Target, a MarR-type helix-turn-helix protein from Lactobacillaceae: MTNLGFLLMNSTKRLKGELNRALQPAGLTISQWAVLAALARSPEPLTAVAVATATGMDKVTVSGVVQRLVAKALVAETPKPGDRRARELRLTPAGQQRYVACAATADETLAAFLAPLPAADQATLTGLMQQLEGETHDNNLSTR

Starting design, a 67-residue minibinder: SLSSFDFPFVLILLAHAIARLILKSPTPYNEDFIKAFIKALYSDDDDEDDWREFYNAFEDIEKEAEQ

Computed backbone of the complex, before any changes:
Amino acid sequence: MTNLGFLLMNSTKRLKGELNRALQPAGLTISQWAVLAALARSPEPLTAVAVATATGMDKVTVSGVVQRLVAKALVAETPKPGDRRARELRLTPAGQQRYVACAATADETLAAFLAPLPAADQATLTGLMQQLEGETHDNNLSTR
Amino acid sequence: SLSSFDFPFVLILLAHAIARLILKSPTPYNEDFIKAFIKALYSDDDDEDDWREFYNAFEDIEKEAEQ
Repeated sequence: MTNLGFLLMNSTKRLKGELNRALQPAGLTISQWAVLAALARSPEPLTAVAVATATGMDKVTVSGVVQRLVAKALVAETPKPGDRRARELRLTPAGQQRYVACAATADETLAAFLAPLPAADQATLTGLMQQLEGETHDNNLSTR
Repeated sequence: SLSSFDFPFVLILLAHAIARLILKSPTPYNEDFIKAFIKALYSDDDDEDDWREFYNAFEDIEKEAEQ
């Protein structure tokens, strides 16, 4: 009984490959995309800890990805006002532009990945994931 | 409703939905499975050890579901 495990792993590998190909013209990896998306979703600049929470990455991985994005001038890191030990991350204008350029392509990639499923099955999957999102979202993001 | 803006959560939720519906996992969250899944997804090297960890974490969920 490992058929389901292989199906999940192989489906994830395929989606990852398709998304990497979709992001390649923008010069982004999936991890870089995830950080940009987390920053774009937030109304406020985020600390690296908040980015780690939002993406599920460990802090060492976030630090490496952020350094690459800063080197590309897509993310800026500045001292947090009123807290000399904290640093904030935000999109630069170039980072925002790059995120917007990629977002439609990334959405199309997910839609194409799900397209073999009948619409009723996609709706069922969406509903199940929204039920779980309430639990995961509350646990993965600091709401205080 | 689902978008690539939520892409990391979409993949995590998909893995959990599969575990709950098909494996009948008693645990809503398996932290080791989620960490292995995220690590494999975000690895730039496409390292087979990362995929093996993901598969092994899934097997652990499967063992917990057996009676």

The site is mostly helical. The binder's opening loop and first helix lie against a largely hydrophobic target surface that includes A37, L110, M129 and L132. Its second helix reaches target I30, S31 and M57, and its third follows the target's N-terminal helix, past L8, M9, K13 and K16. All structures and binding outcomes here are computational estimates, and none has been measured.

Round 1 tries V10Y/H16E, and predicted binding is weaker. In the binder's first helix, V10 sits against target L110 and M129, while H16 only grazes target L132. The mutant cannot be placed reliably, so there are no new contacts to interpret. A bulkier ring or a new charge near hydrophobic residues could be responsible, and the starting design remains the current lead.

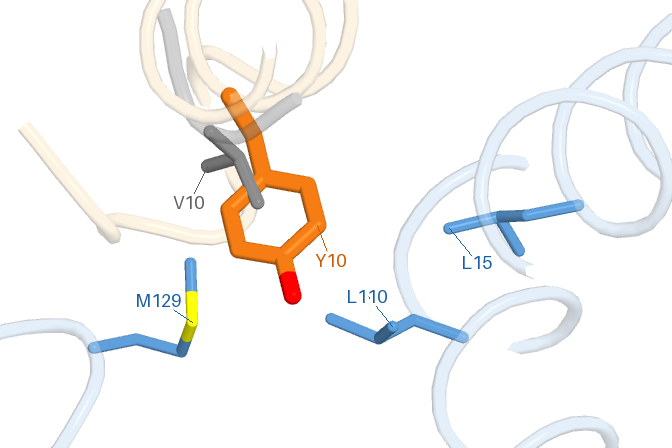
V10Y near target L15, L110 and M129, with the old side chain in gray, the new one in orange and target residues in blue. Throughout, dashed lines are the polar contacts of just the one model drawn; the text follows the consensus of the predictions, so the two can differ.

Round 2, H16F/L41Y, gives a predicted gain. Binder F16 rests on target T136. In the second helix, binder L41 touches target K16 and makes a backbone hydrogen bond to it, whereas Y41 spreads across target T12, K16 and I30. Both rings plausibly cover more surface, though their contributions cannot be separated here. Both mutations go into the current lead.

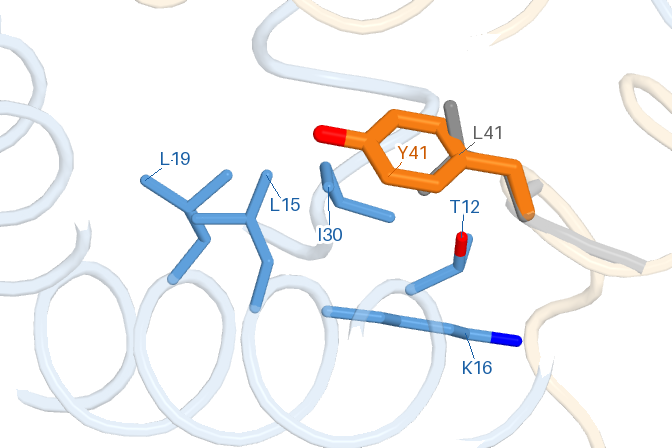
L41Y beside target T12, L15, K16, L19 and I30.

Round 3 adds L2P/V10Y/F58W, and the design is predicted to bind more tightly. Binder position 2 is marginal either way, and Y10 lies on target M129 as the valine does. In the third helix, binder W58 keeps target G5 and L8 but gives up L4. Glycine leaves room for a broad ring, although the contacts do not clearly explain the gain. All three are kept, so V10Y, part of the loss in round 1, is evidently tolerable in this setting.

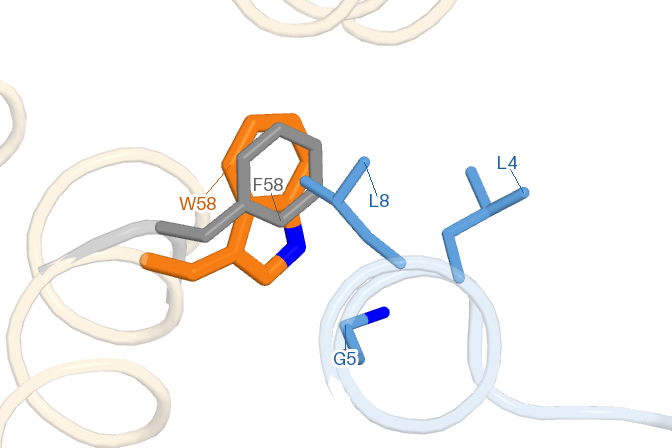
F58W against target L4, G5 and L8.

With F5M/L13H/W58M in round 4, predicted binding is much weaker. Binder F5, in the opening loop, nestles among target W33, A34, A37, A38, R41 and T55. Methionine reaches target Y99 and makes a backbone hydrogen bond to R41, but leaves A34, A38 and T55. Binder H13 loses target L132, and M58 loses target L8. Nonpolar contact thins at every mutated position, a likely cause, and the current lead stays.

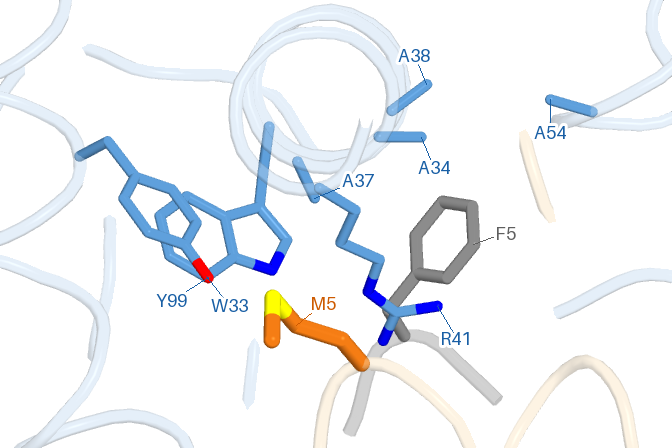
F5M among target W33, A34, A37, A38, R41, A54 and Y99.

Round 5 tests Y10E/E62T and brings a large predicted loss. Binder E10 hardly reaches target M129, and T62 drops the faint contact that glutamate has with target L4 and G5. Since position 62 has little to lose, I suspect the carboxylate replacing a ring beside methionine. Neither mutation is kept.

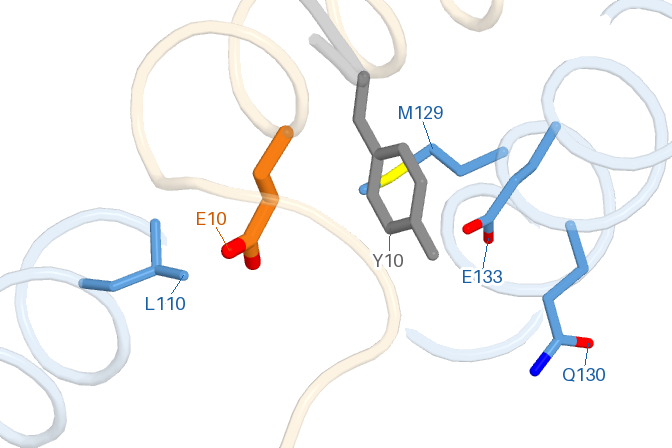
Y10E near target L110, M129, Q130 and E133.

Y10R/Y42R, in round 6, is predicted to bind far more weakly. The binder's Y10 covers target M129, and its Y42, in the second helix, fits against target I30, S31, A34 and M57. No dependable pose emerges with the arginines. Flexible, charged side chains probably suit these mostly nonpolar patches poorly, and the pair is dropped.

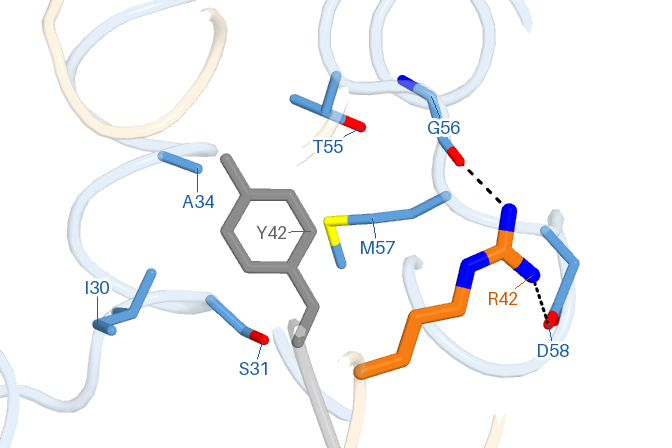
Y42R near target I30, S31, A34, T55, G56, M57 and D58.

Round 7 makes L11A/D44P, for a large predicted loss. Binder L11 only brushes target T12 and L15, but loop residue D44 hydrogen bonds to target T29 and S31 and forms a salt bridge with R68. Neither replacement holds a steady target contact. Proline cannot supply those polar interactions, and alanine may also loosen the binder's own core. The current lead is unchanged.

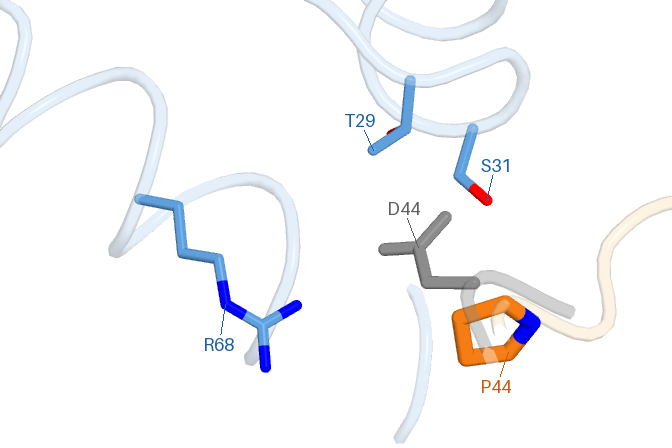
D44P beside target T29, S31 and R68.

In round 8, F5L/I38K leaves predicted binding much weaker. Binder L5 has no lasting contact with the target, so the phenylalanine's pocket is vacated. In the second helix, binder I38 lies on target G56 and M57, while K38 moves toward A54 and T55 and hydrogen bonds to the A54 backbone. That bond apparently cannot repay the lost packing, and both mutations are discarded.

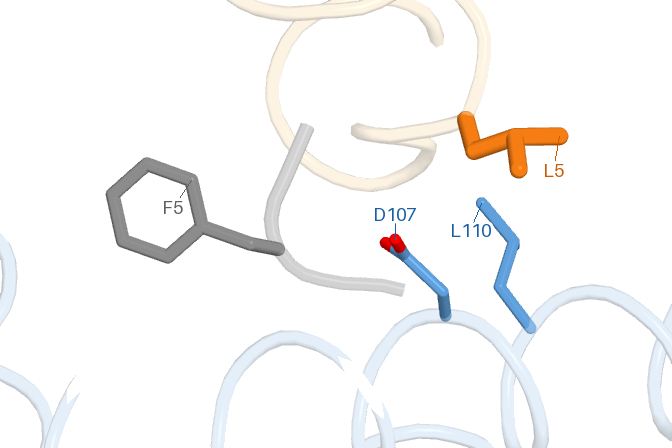
F5L near target D107 and L110, with the old binder overlaid on the new pose.

Round 9 introduces Y10L/Y41L, and the predicted loss is large. Binder L10 still meets target M129. Binder L41 regains its backbone hydrogen bond to target K16 but loses T12 and I30. Hydrophobicity alone seems insufficient at one or both positions, so the current lead keeps its tyrosines.

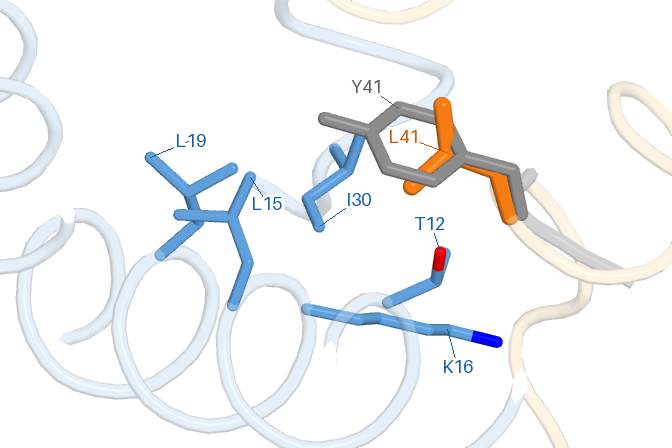
Y41L beside target T12, L15, K16, L19 and I30.

F5T/A15L is round 10, and predicted binding is weaker. Binder T5 retains target W33 and hydrogen bonds to R41, but leaves the rest of the pocket, and binder S4 loses its hydrogen bonds to target D107. Binder position 15 goes from skimming target L8 to touching G5, L8 and M9. That added packing may soften the loss, but neither mutation advances.

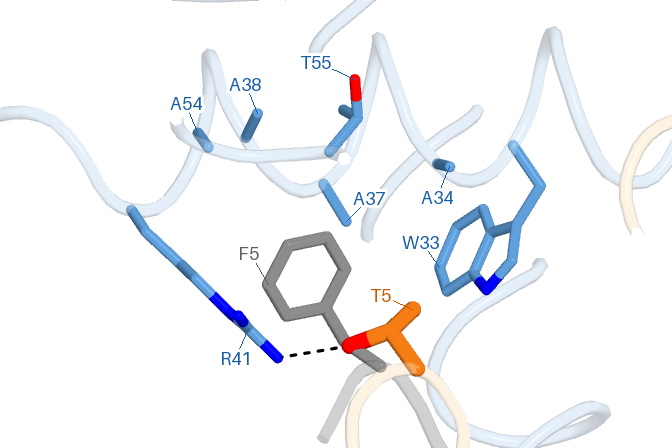
F5T among target W33, A34, A37, A38, R41, A54 and T55.

Round 11, Y42E/Y55N, is predicted to bind much more weakly. It removes the binder ring that covers target I30, S31, A34 and M57, along with the third-helix ring on target G5, F6 and M9. The resulting pose is too uncertain to read. As in round 6, a charge at binder position 42 is a suspect, though never tested alone. The current lead stands.

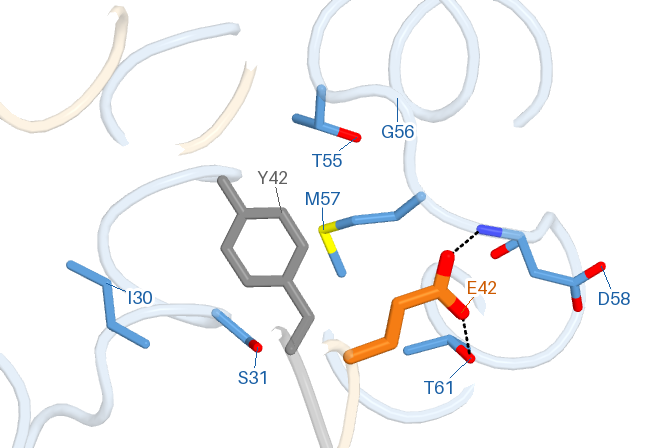
Y42E near target I30, S31, T55, G56, M57, D58 and T61.

For round 12 the mutations are A17D/I18V, and a large predicted loss follows. Binder D17 stays on target L132 as alanine does and adds a hydrogen bond to the E133 backbone, while V18 sits more firmly on target L4. However, the pose shifts, and binder R20 loses its salt bridge to target E135. A carboxylate between leucine and acidic residues may be unfavorable. The pair is not kept.

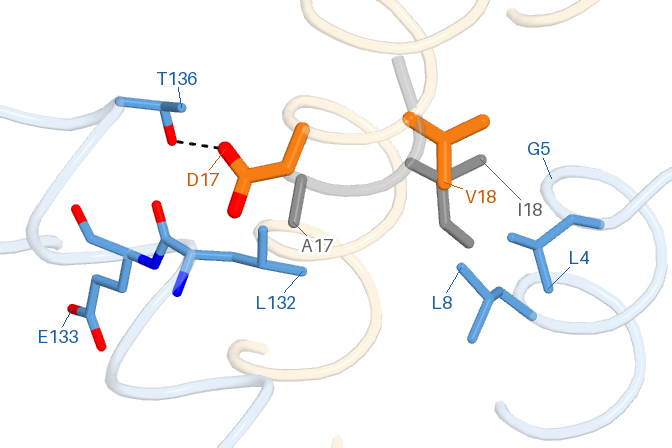
A17D/I18V near target L4, G5, L8, L132, E133 and T136.

Round 13 combines F5L/L13V/Y41L, and predicted binding is far weaker. The pose moves, taking binder L5 out of the pocket and over to target E133, and binder S4 lets go of target D107. Binder V13 trades target E133 and L141 for M129, and L41 loses target T12. Leucine has now left the pocket in both designs carrying it at position 5, suggesting that a flat ring fits better. Nothing carries forward.

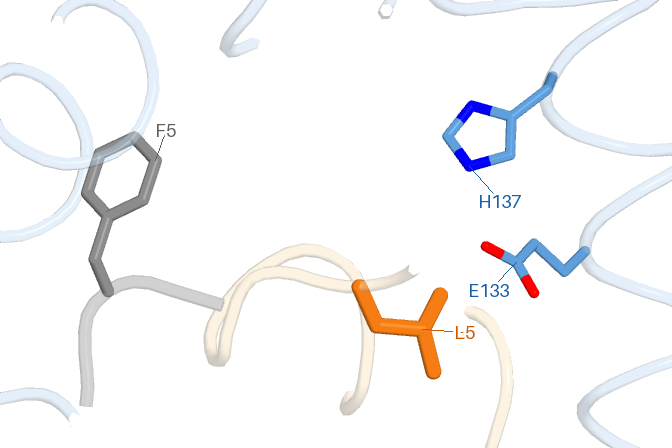
F5L near target E133 and H137, with the old binder overlaid on the new pose.

F9Y/A40Q/Y41W, round 14, produces a large predicted loss. Binder Y9 swaps packing on target T55 for hydrogen bonds to the backbone of A54, T55 and G56. Binder Q40 preserves the backbone bond to target K16, and W41 extends to target L15 and L19. These richer contacts do not explain the outcome, although binder I38 slipping off target M57 hints at crowding. The current lead is retained.

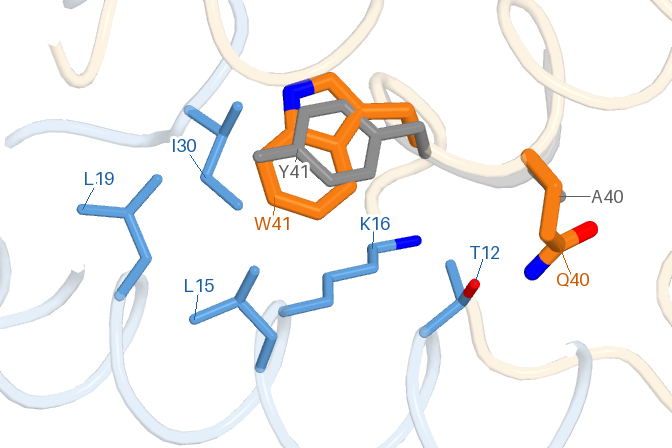
Y41W and A40Q beside target T12, L15, K16, L19 and I30.

Round 15 tries D44E/D46Y/W51Y, and the design is predicted to bind much more weakly. Binder E44 reproduces the aspartate's contacts. Binder Y46 replaces a salt bridge to target K16 with a hydrogen bond and packing on K13, and binder E48 loses its own salt bridge to K13. The smaller Y51 holds target M9 and K13 but no longer reaches T12 or K16. Lost charge pairing and coverage are plausible causes, and the set is dropped.

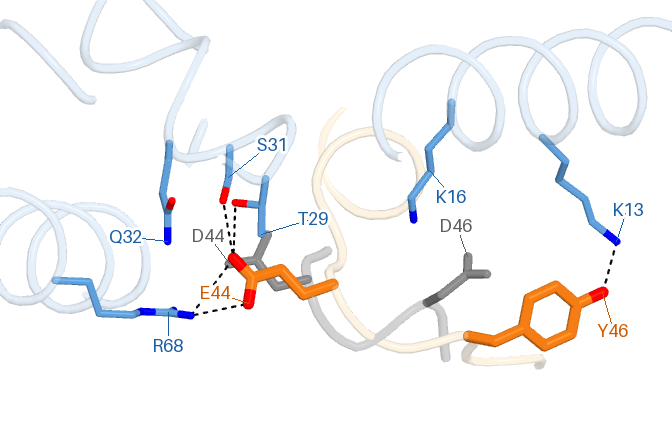
D44E and D46Y near target K13, K16, T29, S31, Q32 and R68.

With I22Y/Y55A in round 16, predicted binding is stronger. Binder I22 has no steady target contact, whereas Y22 reaches target L4. Binder A55 gives up the tyrosine's contacts with target G5, F6 and M9 and touches M1. Binder W58 also meets M1, while binder E59 and E62 hydrogen bond to the backbone of target M1 and T2, respectively. Removing bulk may let the target's N-terminus settle closer, though the new ring could matter as much. Both mutations join the current lead.

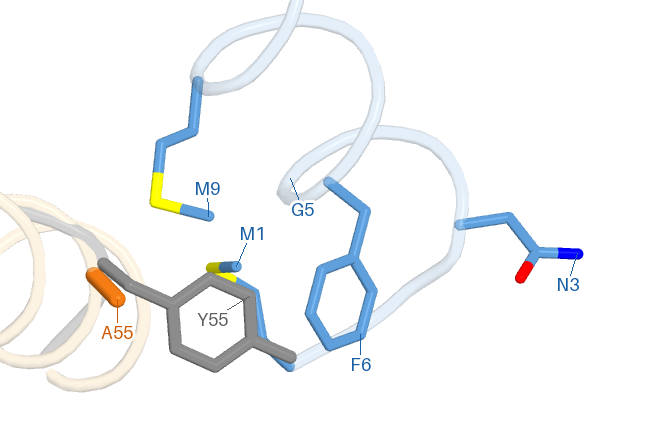
Y55A beside target M1, N3, G5, F6 and M9.

The best design overall carries L2P/V10Y/H16F/I22Y/L41Y/Y55A/F58W and is predicted to bind far more tightly than the start, with a confidently modelled interface: SPSSFDFPFYLILLAFAIARLYLKSPTPYNEDFIKAFIKAYYSDDDDEDDWREFANAWEDIEKEAEQ

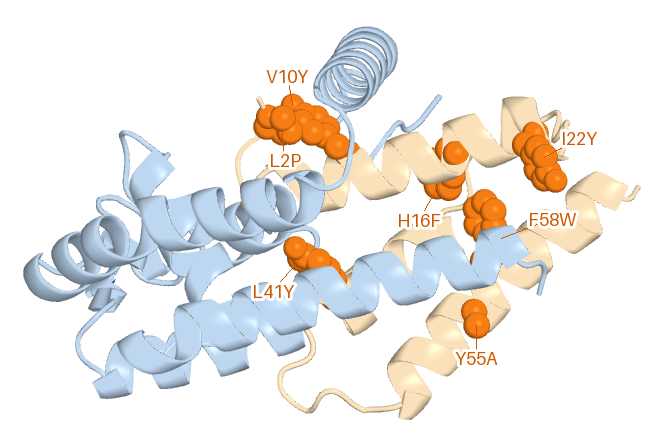
The final complex, with the target in pale blue, the binder in pale orange and side chains that differ from the start as orange spheres.

Every round changes several residues, so the preferences at single positions are inferences. The predictions favor a binder with well-fitted aromatic rings: F5 in the pocket around target A34, A37 and R41, Y10 on target M129, Y41 across target T12, K16 and I30, and Y42 against target S31 and M57. Along the target's N-terminal helix they favor binder W51 and W58, with Y22 on target L4 paired with a small residue at binder position 55.

Around that packing, the favored polar contacts are binder S4 with target D107, binder D44 with target T29 and S31, and binder D46 and E48 with target K16 and K13. The models argue against charges at binder positions 10, 17, 38 and 42, against replacing the ring at position 5, and against proline at 44. They also suggest that extra hydrogen bonds or a larger ring offer little when the surrounding packing is lost.